# Fitting a minibinder to a DUF306 protein

The target is a DUF306 domain-containing protein from Myxococcia, or possibly one domain of it: MNQVTLEDTYWALLELNGKAITVSVNDKAPFLELSSKKASAFGFGGCNRFFGTYEATARSLSFGAMGATRMACPEGMGQEQELFTVLATTTRYEIHGSKLLLFADDEPLARFEARTKPE

The starting binder has 64 residues: MKRRKRSLMTITVRVPFGGEEFEFEFFFAPDKDISEEEARREAEEFLREYSSEEDFQELLRSYR

Predicted starting complex, target first:
Amino acid sequence: MNQVTLEDTYWALLELNGKAITVSVNDKAPFLELSSKKASAFGFGGCNRFFGTYEATARSLSFGAMGATRMACPEGMGQEQELFTVLATTTRYEIHGSKLLLFADDEPLARFEARTKPE
Amino acid sequence: MKRRKRSLMTITVRVPFGGEEFEFEFFFAPDKDISEEEARREAEEFLREYSSEEDFQELLRSYR
Repeated sequence: MNQVTLEDTYWALLELNGKAITVSVNDKAPFLELSSKKASAFGFGGCNRFFGTYEATARSLSFGAMGATRMACPEGMGQEQELFTVLATTTRYEIHGSKLLLFADDEPLARFEARTKPE
Repeated sequence: MKRRKRSLMTITVRVPFGGEEFEFEFFFAPDKDISEEEARREAEEFLREYSSEEDFQELLRSYR
């Protein structure tokens, strides 16, 4: 069973609220990873690293306590805040091939793509 | 007044790791029914439980 799974996959962010994200040429794209070891979430919002807990079933997904570093960047803070709001309001997910979609009930919130974790 | 544009609820937590003090901002959905005391407790419990995880340790090493 060599399918992409929700857990232990590097999810690179592609879209927030129906709009493609912006990433500067020299910057790492925002990403999310859900570790199965202790049900922990980790990622990058474009400026700050973030972390927390999650609970998931075959279709549901919710994030528990979520924290982030407190850096300030000249660009991308609004997009990062939007991602954090998406995470805080997610109730379910779907996986289609290499894509992860997050939803609040019927409302699509975000789309990610599975990638190889950079060094 | 638009409730859908309310900001996340946040608290700031300072914790020691390896002789240094780190500051994090924890965030919660704006409609989550949680007190500041409960939010702080959840944040501290996460940090206690997950401080040894490799991804979290890598985050600490990169956090300036």

The site lies mostly on the target's strands. The binder's second strand makes backbone hydrogen bonds with target Met66 and Ala68, while its two helices cover the surface around target Phe42 and Phe51.

Binding has not been measured; every structure and outcome here is computed. Each step tests one or two replacements on the incumbent, the best design so far, and they carry forward only if they improve on it.

## The paired strand

Step 1 makes E25Q and F26T. Binder Glu25 pairs with target Ala68 and touches Arg70; binder Phe26 rests against target Phe51, Ala65, Met66 and Gly67. Is this variant predicted to bind more tightly than the incumbent?

Prediction: No, binding is weaker. Glutamine keeps the old contacts, but threonine reaches only target Ala65, and the binder shifts. Losing the ring is the likelier cause.

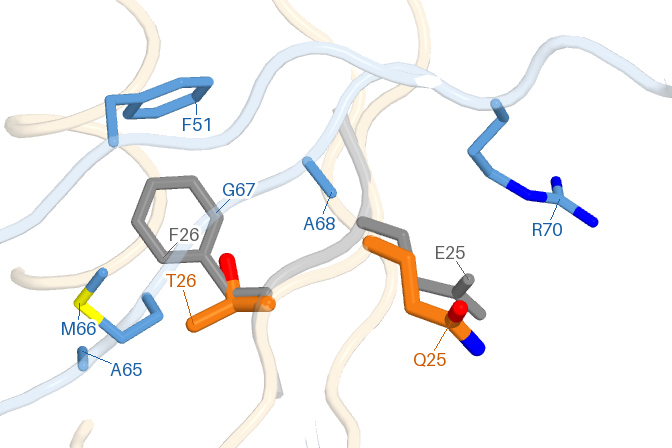
E25Q and F26T beside target Phe51, Met66 and Arg70, with old side chains gray, new ones orange and target residues blue. Here and below, any dashes link polar atoms that lie close in one sampled model; the description keeps to bonds found in a majority of the models.

Step 2 makes F27P. Binder Phe27 pairs with the backbone of target Met66 and also touches Gly67 and Phe84. Should we expect more or less avid binding?

Prediction: Far less avid, it seems. No reliable binding arrangement emerges. Proline lacks both a backbone NH and an aromatic ring, so it probably spoils pairing and packing together.

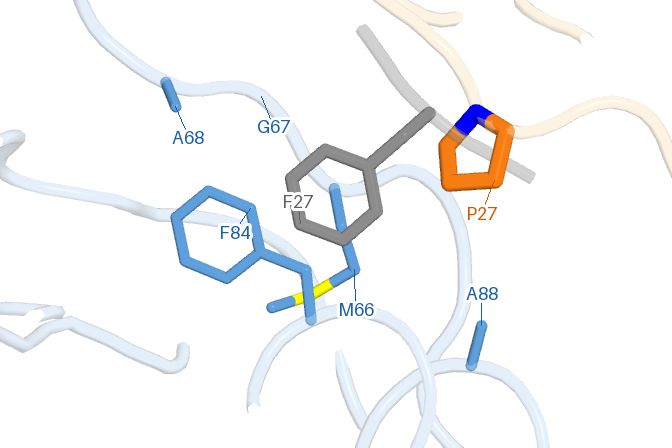
F27P overlaid on the incumbent's pose, near target Met66, Gly67 and Phe84.

Step 3 makes E23D and F26K. Binder Glu23 forms a salt bridge with target Arg70, and binder Phe26 lies between target Phe51 and residues 65 to 67. Would the pair disrupt modelled binding?

Prediction: Yes, binding suffers. Aspartate keeps the bridge, but lysine misses target Phe51 and Gly67, and binder Phe24 and Leu47 also leave target Phe51. A charged chain seems ill suited to this nonpolar patch.

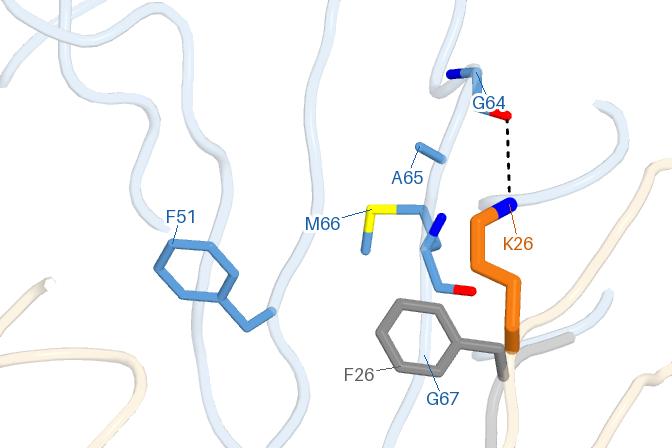
F26K beside target Phe51, Ala65, Met66 and Gly67.

## The helices and neighbouring strands

Step 4 makes D55R, where binder Asp55 touches target Phe42. True or false: this strengthens predicted binding.

Prediction: True, binding improves, and D55R joins the incumbent. Arginine still touches target Phe42 and adds a salt bridge to Glu33, which apparently outweighs the like charge of nearby target Lys117.

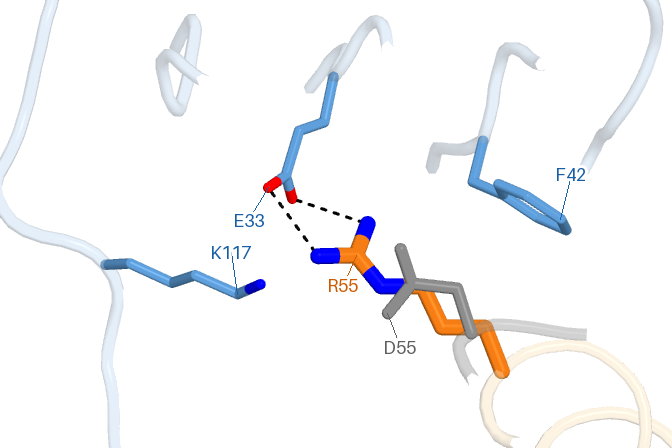
D55R among target Glu33, Phe42 and Lys117.

Step 5 makes E25V and L59I. Binder Glu25 meets target Ala68 and Arg70; binder Leu59 touches target Arg49, Phe51 and Thr69. Can you say whether the modelled binder attaches better than before?

Prediction: Yes, it attaches better, and both replacements stay. Valine keeps the same partners and isoleucine gives up target Thr69, so contacts do not explain the gain. Valine's preference for strands may contribute.

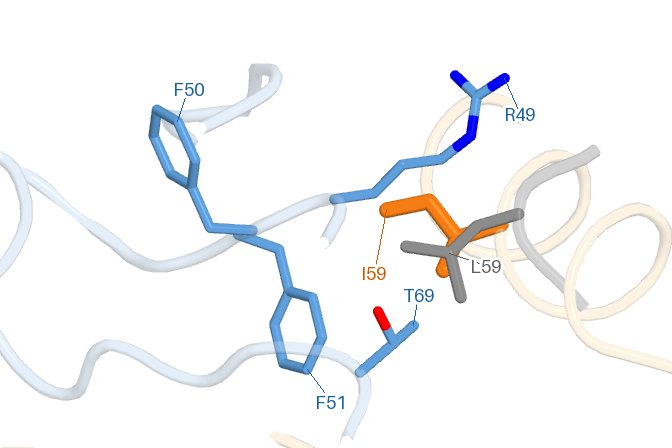
L59I near target Arg49, Phe51 and Thr69.

Step 6 makes V25I and Y50D. Binder Val25 meets target Ala68 and Arg70; binder Tyr50 hydrogen-bonds to the backbone of target Lys38 and touches Ser40 and Thr53. Is tighter binding expected?

Prediction: No, binding is much weaker. Isoleucine adds packing against target Ala68, but aspartate only grazes Lys38, and binder Arg55 loses its salt bridge. Trading a large ring for a short, charged group probably does the damage.

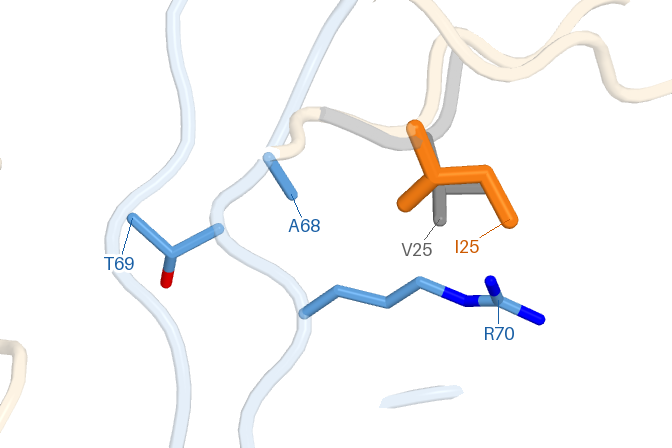
V25I beside target Ala68, Thr69 and Arg70.

Step 7 makes I11V and P16E in the binder's first strand, where neither residue has a lasting target contact. Is computed binding more or less avid?

Prediction: Apparently neither. The new residues also make no lasting contact, which likely explains the indifference.

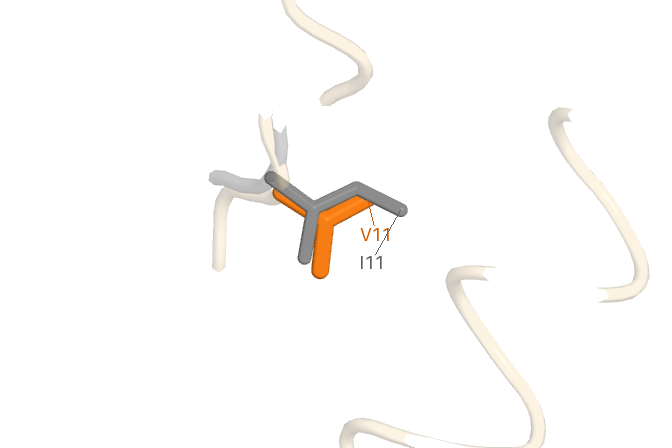
I11V, with no target residue near enough to draw.

Step 8 makes F46V and Y50V. Binder Phe46 touches target Phe51, Gly52 and Thr53; binder Tyr50 meets target Lys38, Ser40 and Thr53. Would these replacements disrupt predicted binding?

Prediction: No, they enhance it, and both enter the incumbent. Binder Val46 touches target Phe51, Gly52 and Ala65, binder Val50 reaches target Phe42 and Phe51, and binder Ser52 gains a hydrogen bond to target Lys38. Smaller nonpolar groups may seat the helix better, though neither can be credited alone.

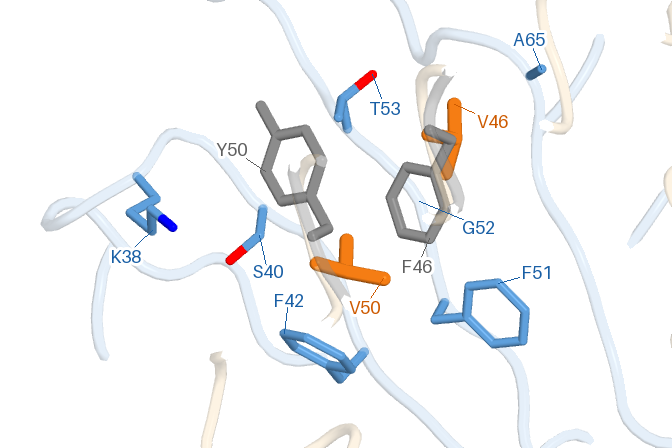
F46V and Y50V near target Lys38, Phe42, Phe51, Gly52 and Ala65.

## Around the target's phenylalanines

Step 9 makes F27P and F56M. Binder Phe27 meets target Met66, Gly67 and Phe84; binder Phe56 lies against target Phe42 and Phe51. True or false: modelled binding strengthens.

Prediction: False; it gets far weaker, and the binder cannot be placed with confidence. Proline alone does the same in step 2, so methionine's effect cannot be read.

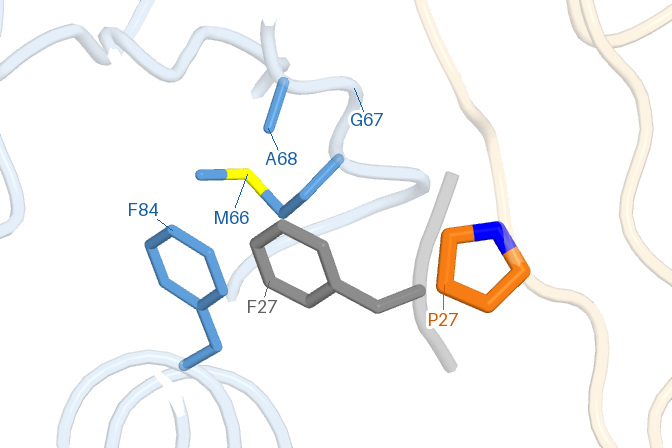
F27P beside target Met66, Gly67, Ala68 and Phe84.

Step 10 makes F27I and L47A. Binder Phe27 contacts target Met66, Gly67 and Phe84, and binder Leu47 touches target Phe51. Would you expect better attachment?

Prediction: No, it attaches less well. Isoleucine preserves the backbone pairing but packs only against target Phe84. Alanine scarcely reaches target Phe51, and binder Val46 loses target Phe51 and Ala65. Thinner packing at either position could be responsible.

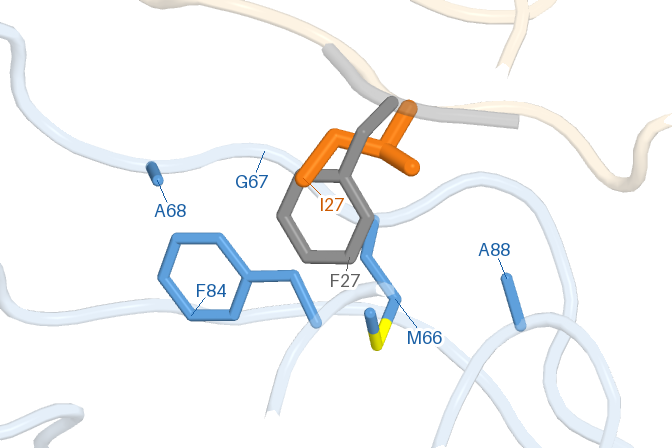
F27I near target Met66, Gly67 and Phe84.

Step 11 makes E53T. Binder Glu53, in a loop, touches target Lys38 and Phe42 and hydrogen-bonds to Ser40. Is the variant predicted to bind more tightly?

Prediction: No, binding is essentially unchanged. Threonine retains only target Phe42, suggesting that the other contacts add little.

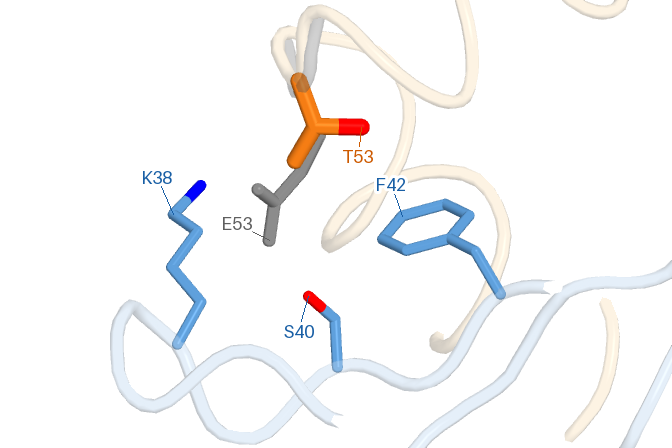
E53T beside target Lys38, Ser40 and Phe42.

Step 12 makes F26I and V46Y. Binder Phe26 contacts target Phe51 and residues 65 to 67; binder Val46 contacts target Phe51, Gly52 and Ala65. Is modelled binding more or less avid?

Prediction: Much less avid, it seems. Isoleucine merely brushes target Met66 and Gly67. Tyrosine touches target Phe51, Gly52 and Thr53 and hydrogen-bonds to the Gly52 backbone, but binder Val50 loses target Phe42 and binder Ser52 loses target Lys38. A gap at binder position 26 and extra bulk at 46 may both hurt.

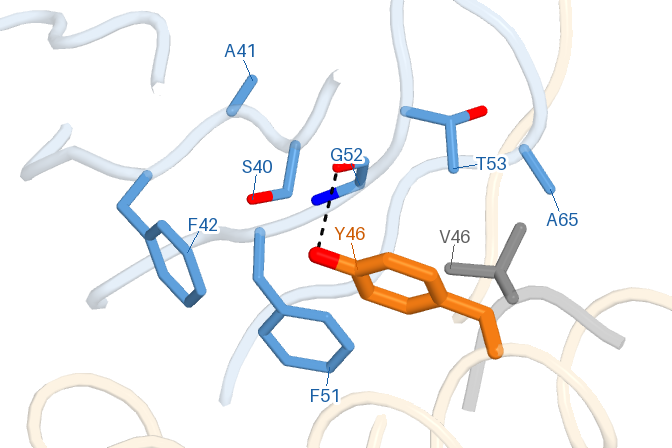
V46Y near target Phe51, Gly52, Thr53 and Ala65.

## The target's arginines and the surface nearby

Step 13 makes E23D alone. Binder Glu23 lies against target Arg70 and forms a salt bridge with it. Would shortening it disrupt computed binding?

Prediction: No, binding looks undisturbed. Aspartate loses the packing but keeps the bridge, which seems sufficient. This points to F26K as the trouble in step 3.

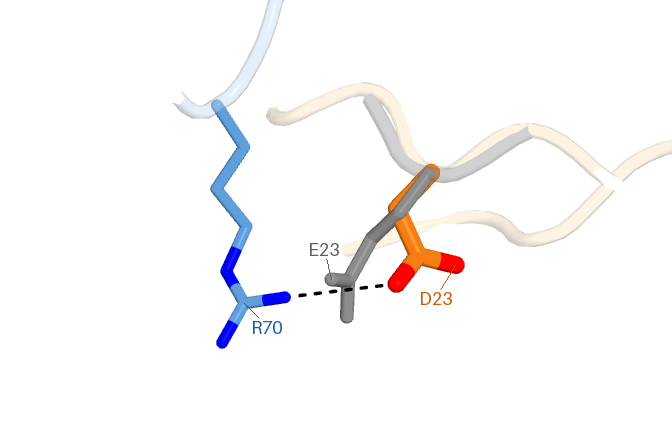
E23D beside target Arg70.

Step 14 makes L47F and I59L. Binder Leu47 touches target Phe51, and binder Ile59 touches target Arg49 and Phe51. True or false: predicted binding strengthens.

Prediction: False; it is essentially unchanged. Both positions keep their partners and leucine regains target Thr69, while binder Val46 loses target Gly52 and binder Val50 loses target Phe51. Gains and losses may cancel.

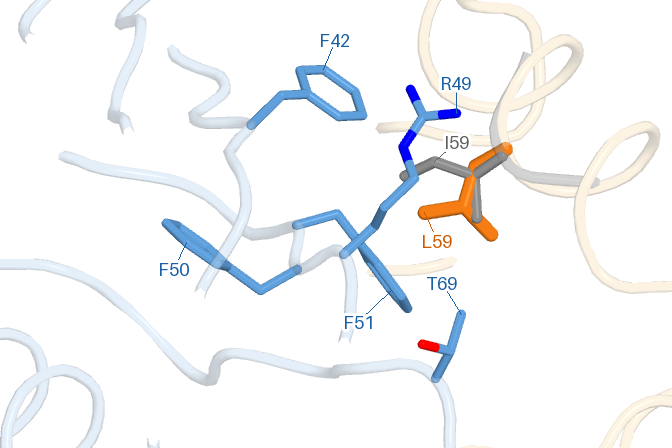
I59L near target Arg49, Phe51 and Thr69.

Step 15 makes A29S and F56H. Binder Ala29 touches target Ala88, and binder Phe56 spans target Phe42 and Phe51. Can you say whether the modelled binder attaches better?

Prediction: No, it attaches far less well. Serine keeps target Ala88, but histidine holds only Phe51. A more polar ring probably suits this aromatic surface poorly, although serine may share the blame.

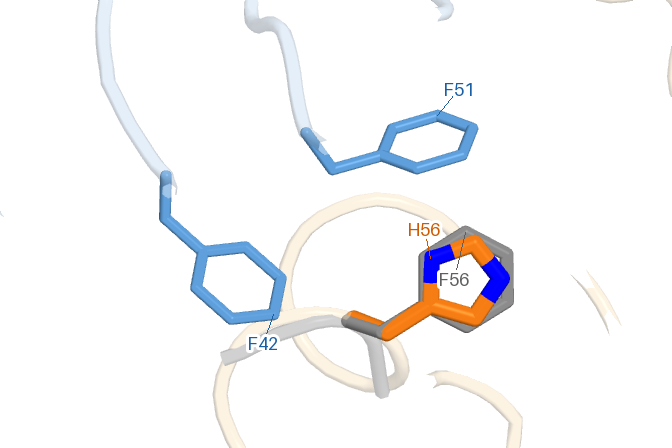
F56H beside target Phe42 and Phe51.

Step 16 makes M1N and F27P. Binder Met1 has no lasting target contact, while binder Phe27 meets target Met66, Gly67 and Phe84. Is binding expected to be tighter than the incumbent's?

Prediction: No, it is weaker. Asparagine finds no steady partner. Proline touches target Phe84 but cannot donate a hydrogen bond to Met66, and binder Leu8 and Ala29 lose their contacts, suggesting that this end of the interface loosens.

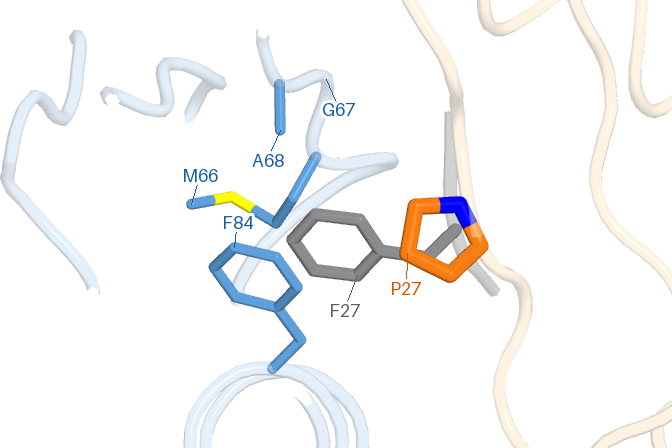
F27P near target Met66, Gly67, Ala68 and Phe84.

Step 17 makes S62D, where binder Ser62 hydrogen-bonds to target Arg49. Is predicted binding more or less avid?

Prediction: Apparently neither. Aspartate forms a salt bridge with the same arginine, but the cost of shedding water may offset the added attraction.

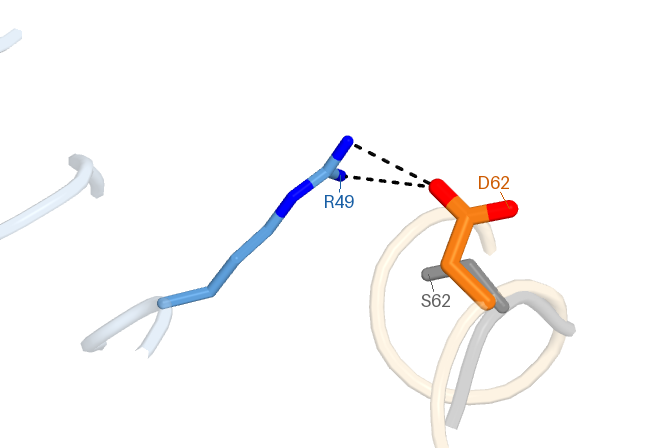
S62D beside target Arg49.

## The whole interface

The best design is the incumbent from step 8, carrying E25V, F46V, Y50V, D55R and L59I. Its interface is modelled with confidence, and it is predicted to bind far better than the start.

Its sequence is: MKRRKRSLMTITVRVPFGGEEFEFVFFFAPDKDISEEEARREAEEVLREVSSEERFQEILRSYR

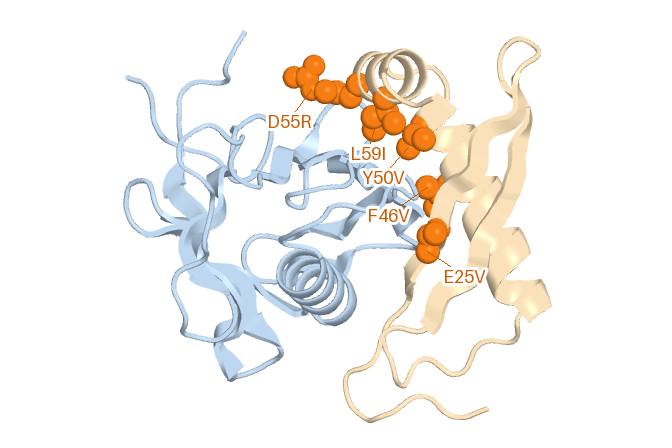
The final complex, with the target pale blue, the binder pale orange and side chains that differ from the start as orange spheres.

The predictions favor a binder strand paired with target Met66 and Ala68, bearing phenylalanine at position 26 to reach target Phe51 and at 27 to reach target Phe84. Valine fits binder position 25, and either acidic residue at 23 can bridge to target Arg70.

On the binder's helices, they favor a nonpolar cover for target Phe42 and Phe51: compact valines at 46 and 50 as a pair, larger hydrophobic groups at 47 and 59, and phenylalanine at 56. Arginine at 55, facing target Glu33, is the only replacement shown to help alone. The polar changes tried at binder positions 53 and 62 make little difference.

They argue most clearly against proline at binder position 27. Less certainly, since the evidence comes from paired replacements, they also disfavor giving up phenylalanine at 26, 27 or 56, and placing tyrosine at 46, alanine at 47 or aspartate at 50.